Side-chain replacements in a minibinder against FAD synthase

The target is the FAD synthase of Candidatus Magasanikbacteria, or possibly one domain of it. The site draws on strands, helices and loops, and combines hydrophobic and aromatic surfaces with histidines and several lysines.

Target sequence: MKKIMVFGTFDIFHYGHLQLLKQAKKLGDHLTVVIARDENVIKIKKIKPYHTEKERMEIMESLKMIDSAILGDKKDVYKVIKQEKPDVIALGYDQNVFVDKLENYLKKEKINSIIVRLKPYKEKRLKSRLIKISGNNIQN

Starting sequence of the 68-residue binder: SEEEKEERINQLIMYILKLIFDIVDLQILIEYYGERGDKEMKEYYEERYEEDKEDLQELIDELEEVEQ

Predicted complex (target, then binder):
Amino acid sequence: MKKIMVFGTFDIFHYGHLQLLKQAKKLGDHLTVVIARDENVIKIKKIKPYHTEKERMEIMESLKMIDSAILGDKKDVYKVIKQEKPDVIALGYDQNVFVDKLENYLKKEKINSIIVRLKPYKEKRLKSRLIKISGNNIQN
Amino acid sequence: SEEEKEERINQLIMYILKLIFDIVDLQILIEYYGERGDKEMKEYYEERYEEDKEDLQELIDELEEVEQ
Repeated sequence: MKKIMVFGTFDIFHYGHLQLLKQAKKLGDHLTVVIARDENVIKIKKIKPYHTEKERMEIMESLKMIDSAILGDKKDVYKVIKQEKPDVIALGYDQNVFVDKLENYLKKEKINSIIVRLKPYKEKRLKSRLIKISGNNIQN
Repeated sequence: SEEEKEERINQLIMYILKLIFDIVDLQILIEYYGERGDKEMKEYYEERYEEDKEDLQELIDELEEVEQ
């Protein structure tokens, strides 16, 4: 069983979130979502999330593709990683400098997870391309 | 101390991961409202995106300083 882990706030769920999570699920068999704690969001953003951490966790648990939703640790980022022992940590961000640093810190903690970068969601204008190909539809 | 240094590094990693995911969320919302032609909401989320990118860079800079 290949275990995938993603981190996030997931405050207001959106279709793009669904597509990102689908990418992550395709990397393995078991997808765990780690929900950011309210207190840590407030420390960083100075703004309270719209939903509480328990509400955000419950919303994530209701999605069929998510096998487990858990609260992150307030102080130790490695705690949930060491408990769940994911094979893959999936990140939707592609900044190389931090990814390299995170890989080094995981190695120092003797965590065997690899980091996979997810592609951002990008909408395509399928209808515009169909109109070009089937120009005779205009006559109706 | 070394223990205080390690604790701060752990906190910074946690905050950076949080901001990274927020930036991804904002990119999704910017694309969504841009496609719908909602200029006001697109610009609102673009401002939040730029703010989060600045915050992220500050945290990364601090992480590098603490590592020294």

The binder's first helix supplies most of the starting interface, and its second adds further contacts. All structures and outcomes here are computed, with binding judged from predicted complexes rather than measured. Each variant is made from, and compared with, the best design so far, called the template.

In the presence of I9V+Y15V, predicted binding appears diminished. The binder's V9 still rests against target Y105, but V15 reaches only target I44, whereas the tyrosine also covers N40 and K43. Binder K18 and L19 lose contact with I44 as well. Thinner packing on this target helix is a plausible cause, although the two replacements are not separated.

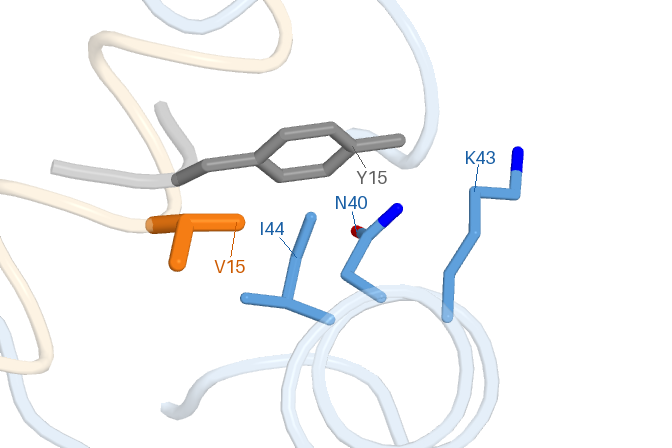
Binder Y15V beside target N40, K43 and I44, with the old side chain gray, the new one orange and target residues blue. Only one of the repeated predictions is pictured each time, with dashes for its possible hydrogen bonds; a bond that most other predictions lack is treated as absent in the text.

For D52N, predicted affinity is maintained. The salt bridge from the binder's second helix to target K45 becomes a hydrogen bond, and binder I13 gains contact with target F98. A neutral polar partner apparently serves the lysine about as well as a charged one. The template keeps D52.

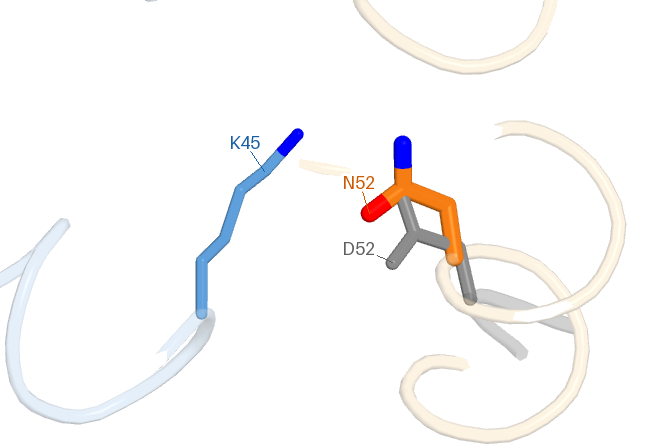
Binder D52N beside target K45.

I13L+D22P on the binder sends predicted binding far below the template's. In the template, I13 lies against target V77 and Y105, and D22 hydrogen-bonds to target T9. The variant cannot be placed reliably, so its contacts are unknown. Proline lacks the amide hydrogen a helix needs and may distort the first helix, but the leucine could also contribute.

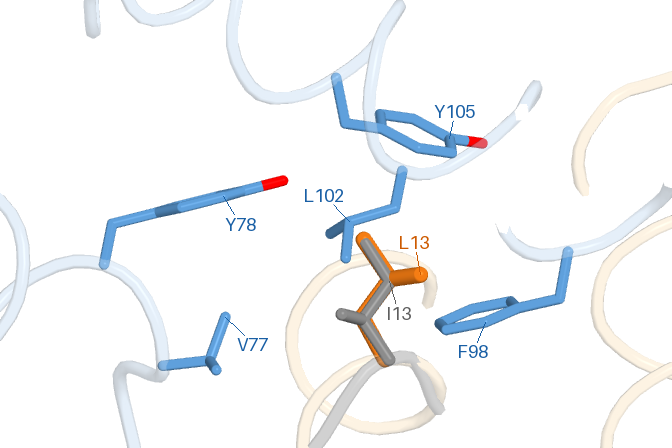
Binder I13L, laid onto the template's pose, with target V77, Y78, F98, L102 and Y105.

With I13W+E35H, the design is predicted to rank far below the template as a binder. No dependable complex emerges. Tryptophan may be too bulky for the space I13 occupies beside target V77 and Y105. The histidine removes a negative charge near target E123, which might be expected to help, but its own effect is unresolved.

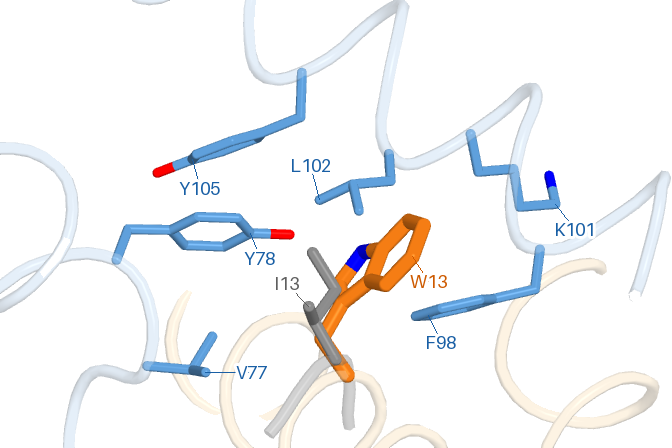
Binder I13W among target V77, Y78, F98, K101, L102 and Y105.

In the presence of F21V+D25S, modelled binding appears greatly diminished. The template's F21 sits against target F7, G8, F10 and L20, while its D25, a helical turn away, hydrogen-bonds to target H17. The variant's position on the target is uncertain. Shortening both side chains probably sacrifices hydrophobic burial and a polar anchor together.

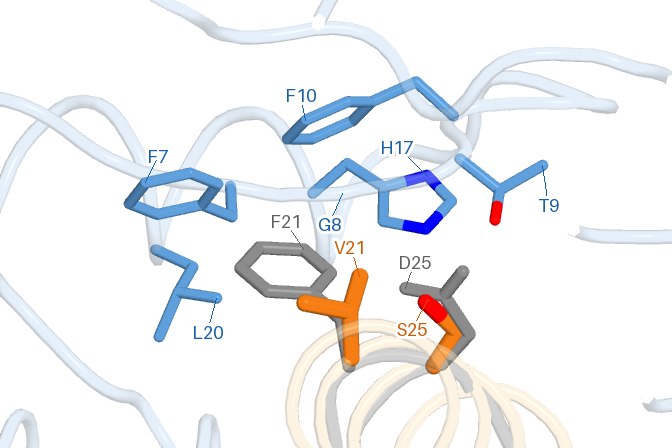
Binder F21V+D25S, laid onto the template's pose, with target F7, G8, F10, H17 and L20.

Y32E leaves computed affinity about the same. The binder's tyrosine has no consistent partner, and the glutamate only grazes the target around H14 and Y121. Binder E35 gains a salt bridge to target K122, while binder N10 loses its hydrogen bonds to target D76 and V77. These shifts may cancel or simply matter little, and Y32 stays.

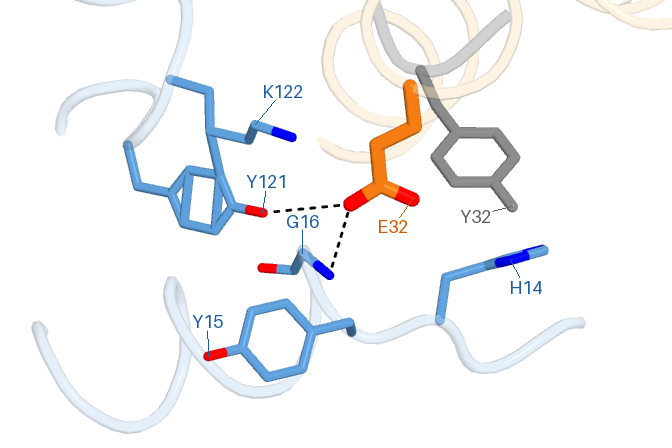
Binder Y32E near target H14, Y15, G16, Y121 and K122.

N10L+E67L brings expected binding sharply down against the template. Binder N10 hydrogen-bonds to target D76 and the V77 backbone, and binder E67 forms a salt bridge with target K101 and a hydrogen bond with Y105. Leucine side chains can make none of these bonds, which may explain the drop, but the variant gives no trustworthy structure in which to check.

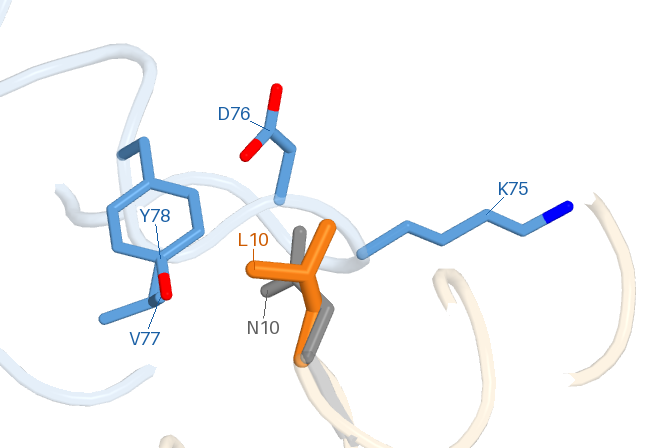
Binder N10L, laid onto the template's pose, with target K75, D76, V77 and Y78.

With E67Q, the design is predicted to rank alongside the template. Glutamine preserves the hydrogen bond and packing with target Y105 but gives up the salt bridge to K101, and binder I13 picks up target F98. The charge at position 67 therefore seems dispensable here. The starting design remains the template.

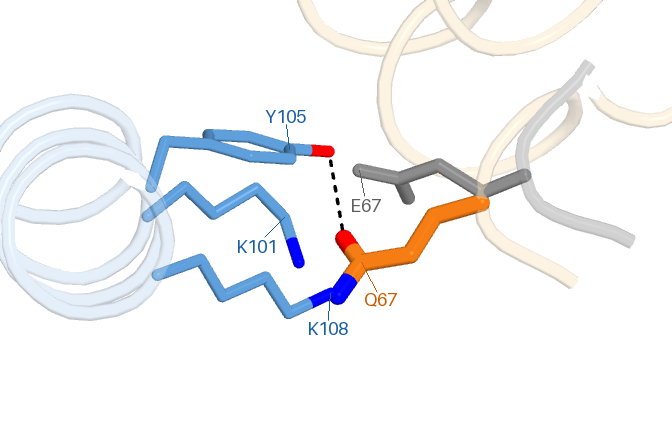
Binder E67Q beside target K101, Y105 and K108.

In the presence of L63F, predicted binding appears enhanced. On the binder's second helix, leucine touches only target Y105, whereas phenylalanine also meets K101. Binder I13 and L17 gain target L102 and L91 respectively, although binder E64 loses K101. The broad ring probably fits better between a tyrosine and the aliphatic stem of a lysine. L63F is carried forward.

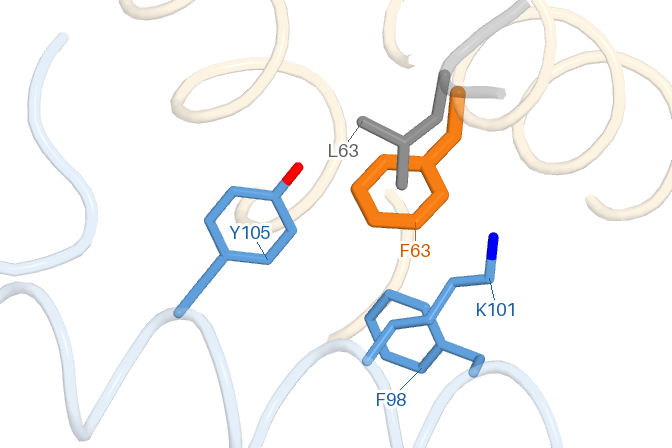
Binder L63F with target F98, K101 and Y105.

For M14Q, modelled affinity worsens. The binder's methionine lies along target K74, K75 and V77; glutamine keeps V77 and hydrogen-bonds to the K74 backbone. Binder I13 also loses target L102. Neither the new bond nor salt bridges gained elsewhere appear to repay the lost nonpolar packing, and M14 is retained.

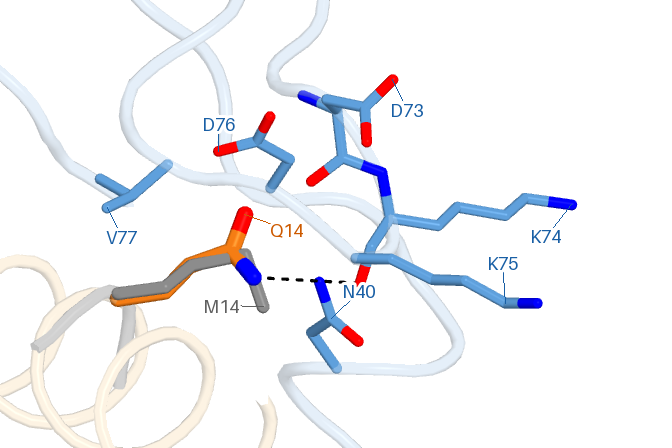
Binder M14Q near target N40 and D73 through V77.

F21Y on the binder takes predicted binding far down relative to the template. The phenylalanine contacts target G8, F10 and L20, and the tyrosine variant has no reliable placement. Since a hydroxyl is the only addition, the likely inference is that this pocket lacks either the room or a suitable hydrogen-bonding partner for it.

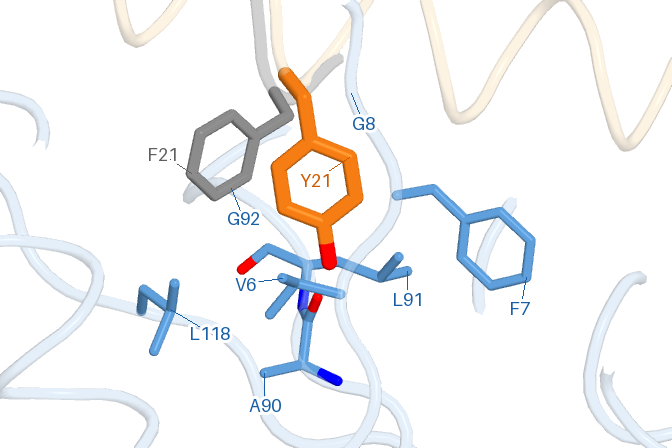
Binder F21Y, laid onto the template's pose, with target V6, F7, G8, A90, L91, G92 and L118.

With D52E+E67Y, the design is expected to rank far below the template. Binder E52 keeps the salt bridge to target K45. Binder Y67 lies against target K101 and Y105 without the glutamate's salt bridge or hydrogen bond, and binder D22 loses its bond to the target T9 backbone. These polar losses may contribute, but the contacts do not fully explain so large a fall.

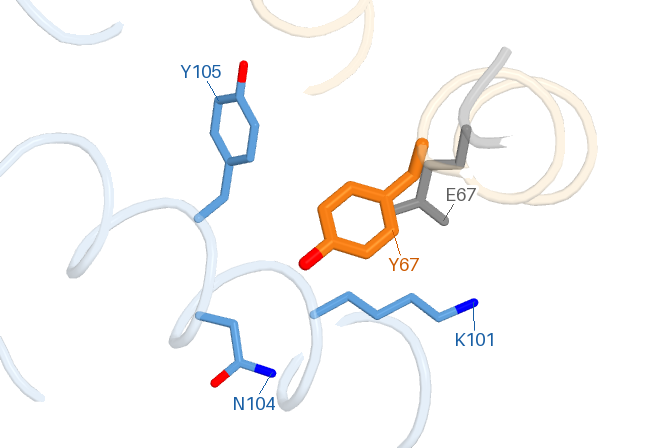
Binder E67Y beside target K101, N104 and Y105.

In the presence of N10S+V24G, computed binding appears enhanced. Serine preserves the asparagine's hydrogen bonds to target D76 and the V77 backbone, while glycine largely gives up the valine's packing against target L20 and G92. Binder K18, I20 and F21 gain target G8, L91 and L21 respectively, though binder D25 loses a hydrogen bond to target H14. Less bulk may let the first helix settle closer. Neither replacement can be credited alone, and both enter the template.

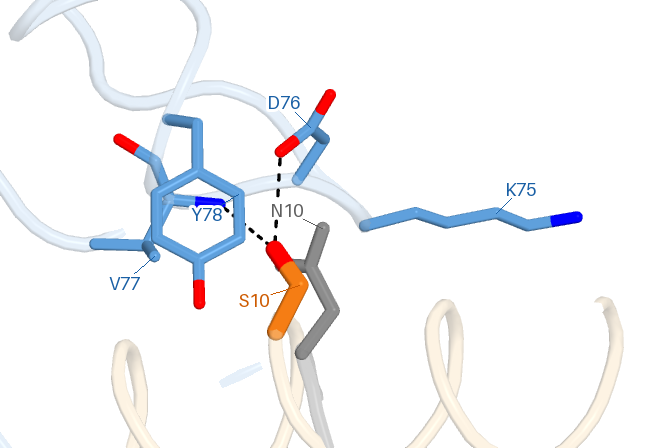
Binder N10S beside target K75, D76, V77 and Y78.

For I23Y+Q27I, predicted affinity worsens. The template's I23 has no stable contact, and its Q27 rests on target Y93. In the variant, Y23 merely brushes that tyrosine, and I27 leaves it for a glancing contact with target P120. Weaker coverage of Y93 is a possible cause, and the pair is dropped.

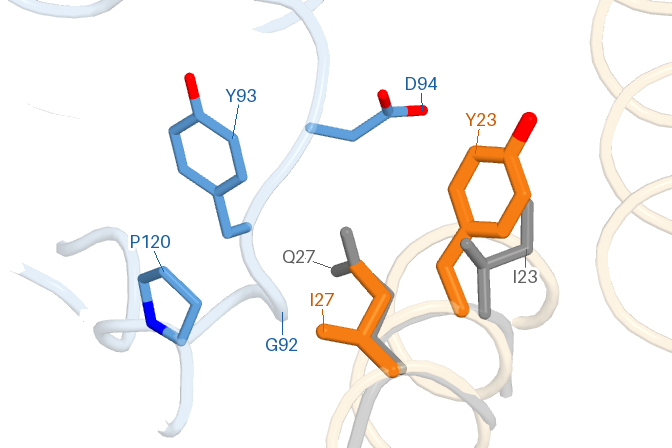
Binder I23Y+Q27I near target G92, Y93, D94 and P120.

F63Y on the binder lowers modelled binding relative to the template. The phenylalanine by now spans target F98, K101 and Y105, but tyrosine retains only K101. Packing of binder I13 against target L102, and of binder E67 against target Y105, also disappears. The hydroxyl seems to displace the ring from its aromatic neighbours, and F63 stays.

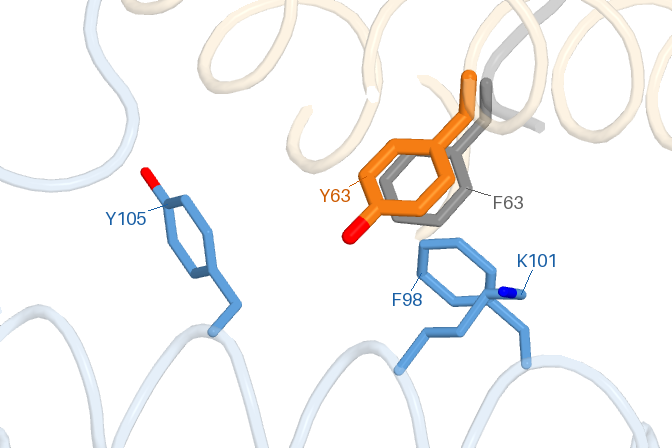
Binder F63Y with target F98, K101 and Y105.

With K18Y, the design is predicted to rank above the template. The binder's lysine touches target G8, A36, V41 and I44, with its charge close to that of target K45. Tyrosine loses V41 but adds F7, V34 and I35 on the target's strands, and binder K53 gains a hydrogen bond to target Y93. Fuller occupation of a largely nonpolar pocket and relief of repulsion probably both help. K18Y joins the template.

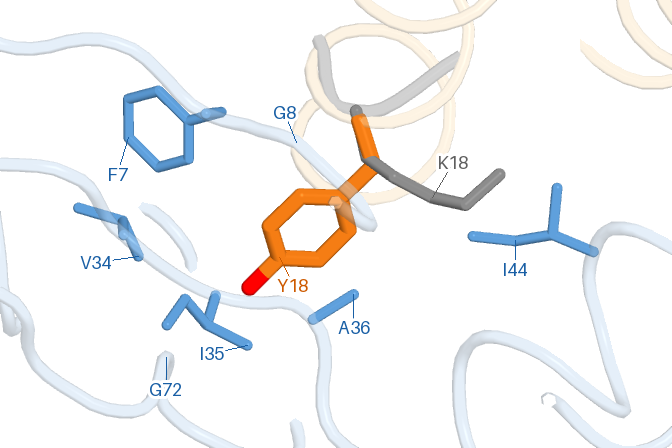
Binder K18Y among target F7, G8, V34, I35, A36, I44 and G72.

In the presence of E7K+S10A, predicted binding appears essentially unaffected. Binder position 7 only skims target K75 with either charge. Alanine keeps the serine's contact with target Y78 but loses its hydrogen bonds to D76 and V77. Those bonds may be worth little, unless the lysine compensates for them. Neither replacement is kept.

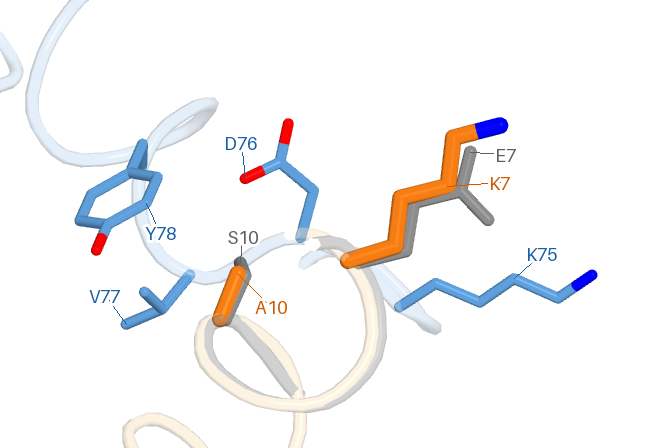
Binder E7K+S10A beside target K75, D76, V77 and Y78.

For I20M+D22E, computed affinity improves. Methionine meets the same target residues as isoleucine, namely L91, Y93 and F98. Glutamate keeps the salt bridge to target K45 but loses the hydrogen bonds to T9. Elsewhere, binder I13 and F63 gain target L102 and F98 respectively, and binder E64 pairs with target K101 as binder E58 parts from target K46. The flexible methionine may fit more snugly, but the contacts do not show which replacement is responsible. Both are carried forward.

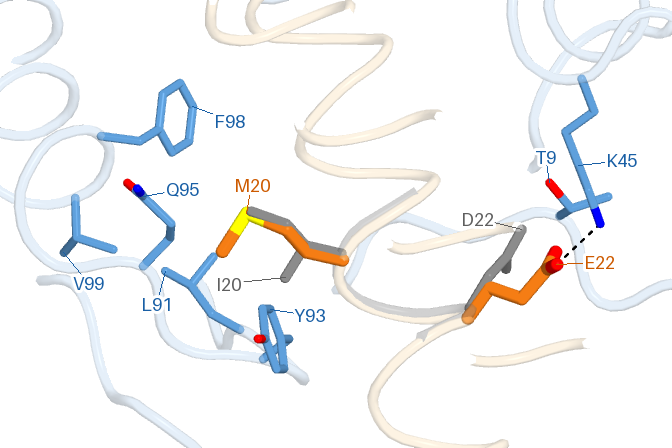
Binder I20M+D22E with target T9, K45, L91, Y93 and F98.

The best design overall is thus N10S+K18Y+I20M+D22E+V24G+L63F. It is predicted to bind far better than the starting design, and its interface is modelled with confidence.

Final sequence: SEEEKEERISQLIMYILYLMFEIGDLQILIEYYGERGDKEMKEYYEERYEEDKEDLQELIDEFEEVEQ

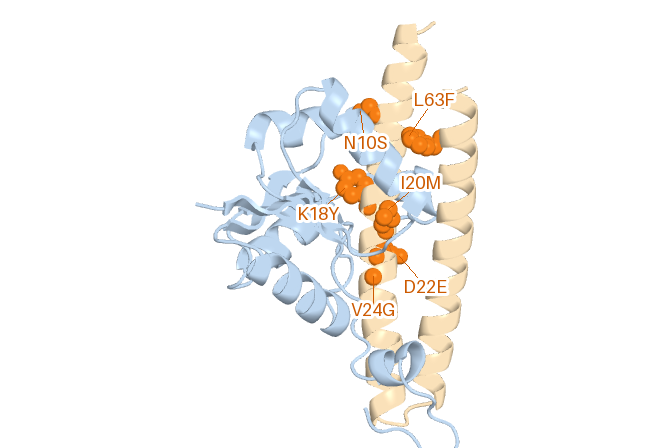
The whole final complex, with the target pale blue, the binder pale orange and side chains that differ from the start as orange spheres.

The predictions favor a binder whose first helix presents a hydrophobic face with two aromatic anchors: tyrosine at 18 against target F7 and V34 through A36, and phenylalanine at 21 among target V6, F7, F10, L20 and L21. Around these, the favored design places I13 and M14 against target V77, Y15 over target N40, K43 and I44, and M20 against target L91, Y93 and F98. On the second helix, phenylalanine at 63 suits target F98, K101 and Y105 better than either leucine or tyrosine. Small residues at binder positions 10 and 24 are favored as a pair.

Polar contacts complete the modelled interface, with binder E22 and D52 facing target K45, D25 facing target H17, and E67 facing target K101 and Y105. Some are forgiving, since a neutral amide serves about equally well at 52 or 67. The predictions disfavor a ring hydroxyl at binder position 21 or 63, and glutamine in place of M14. Less firmly, because the evidence comes from paired replacements, they also argue against proline within the first helix, great bulk at 13, shortened side chains at 15, 21 and 25, leucine at 10, leucine or tyrosine at 67, and loss of packing against target Y93.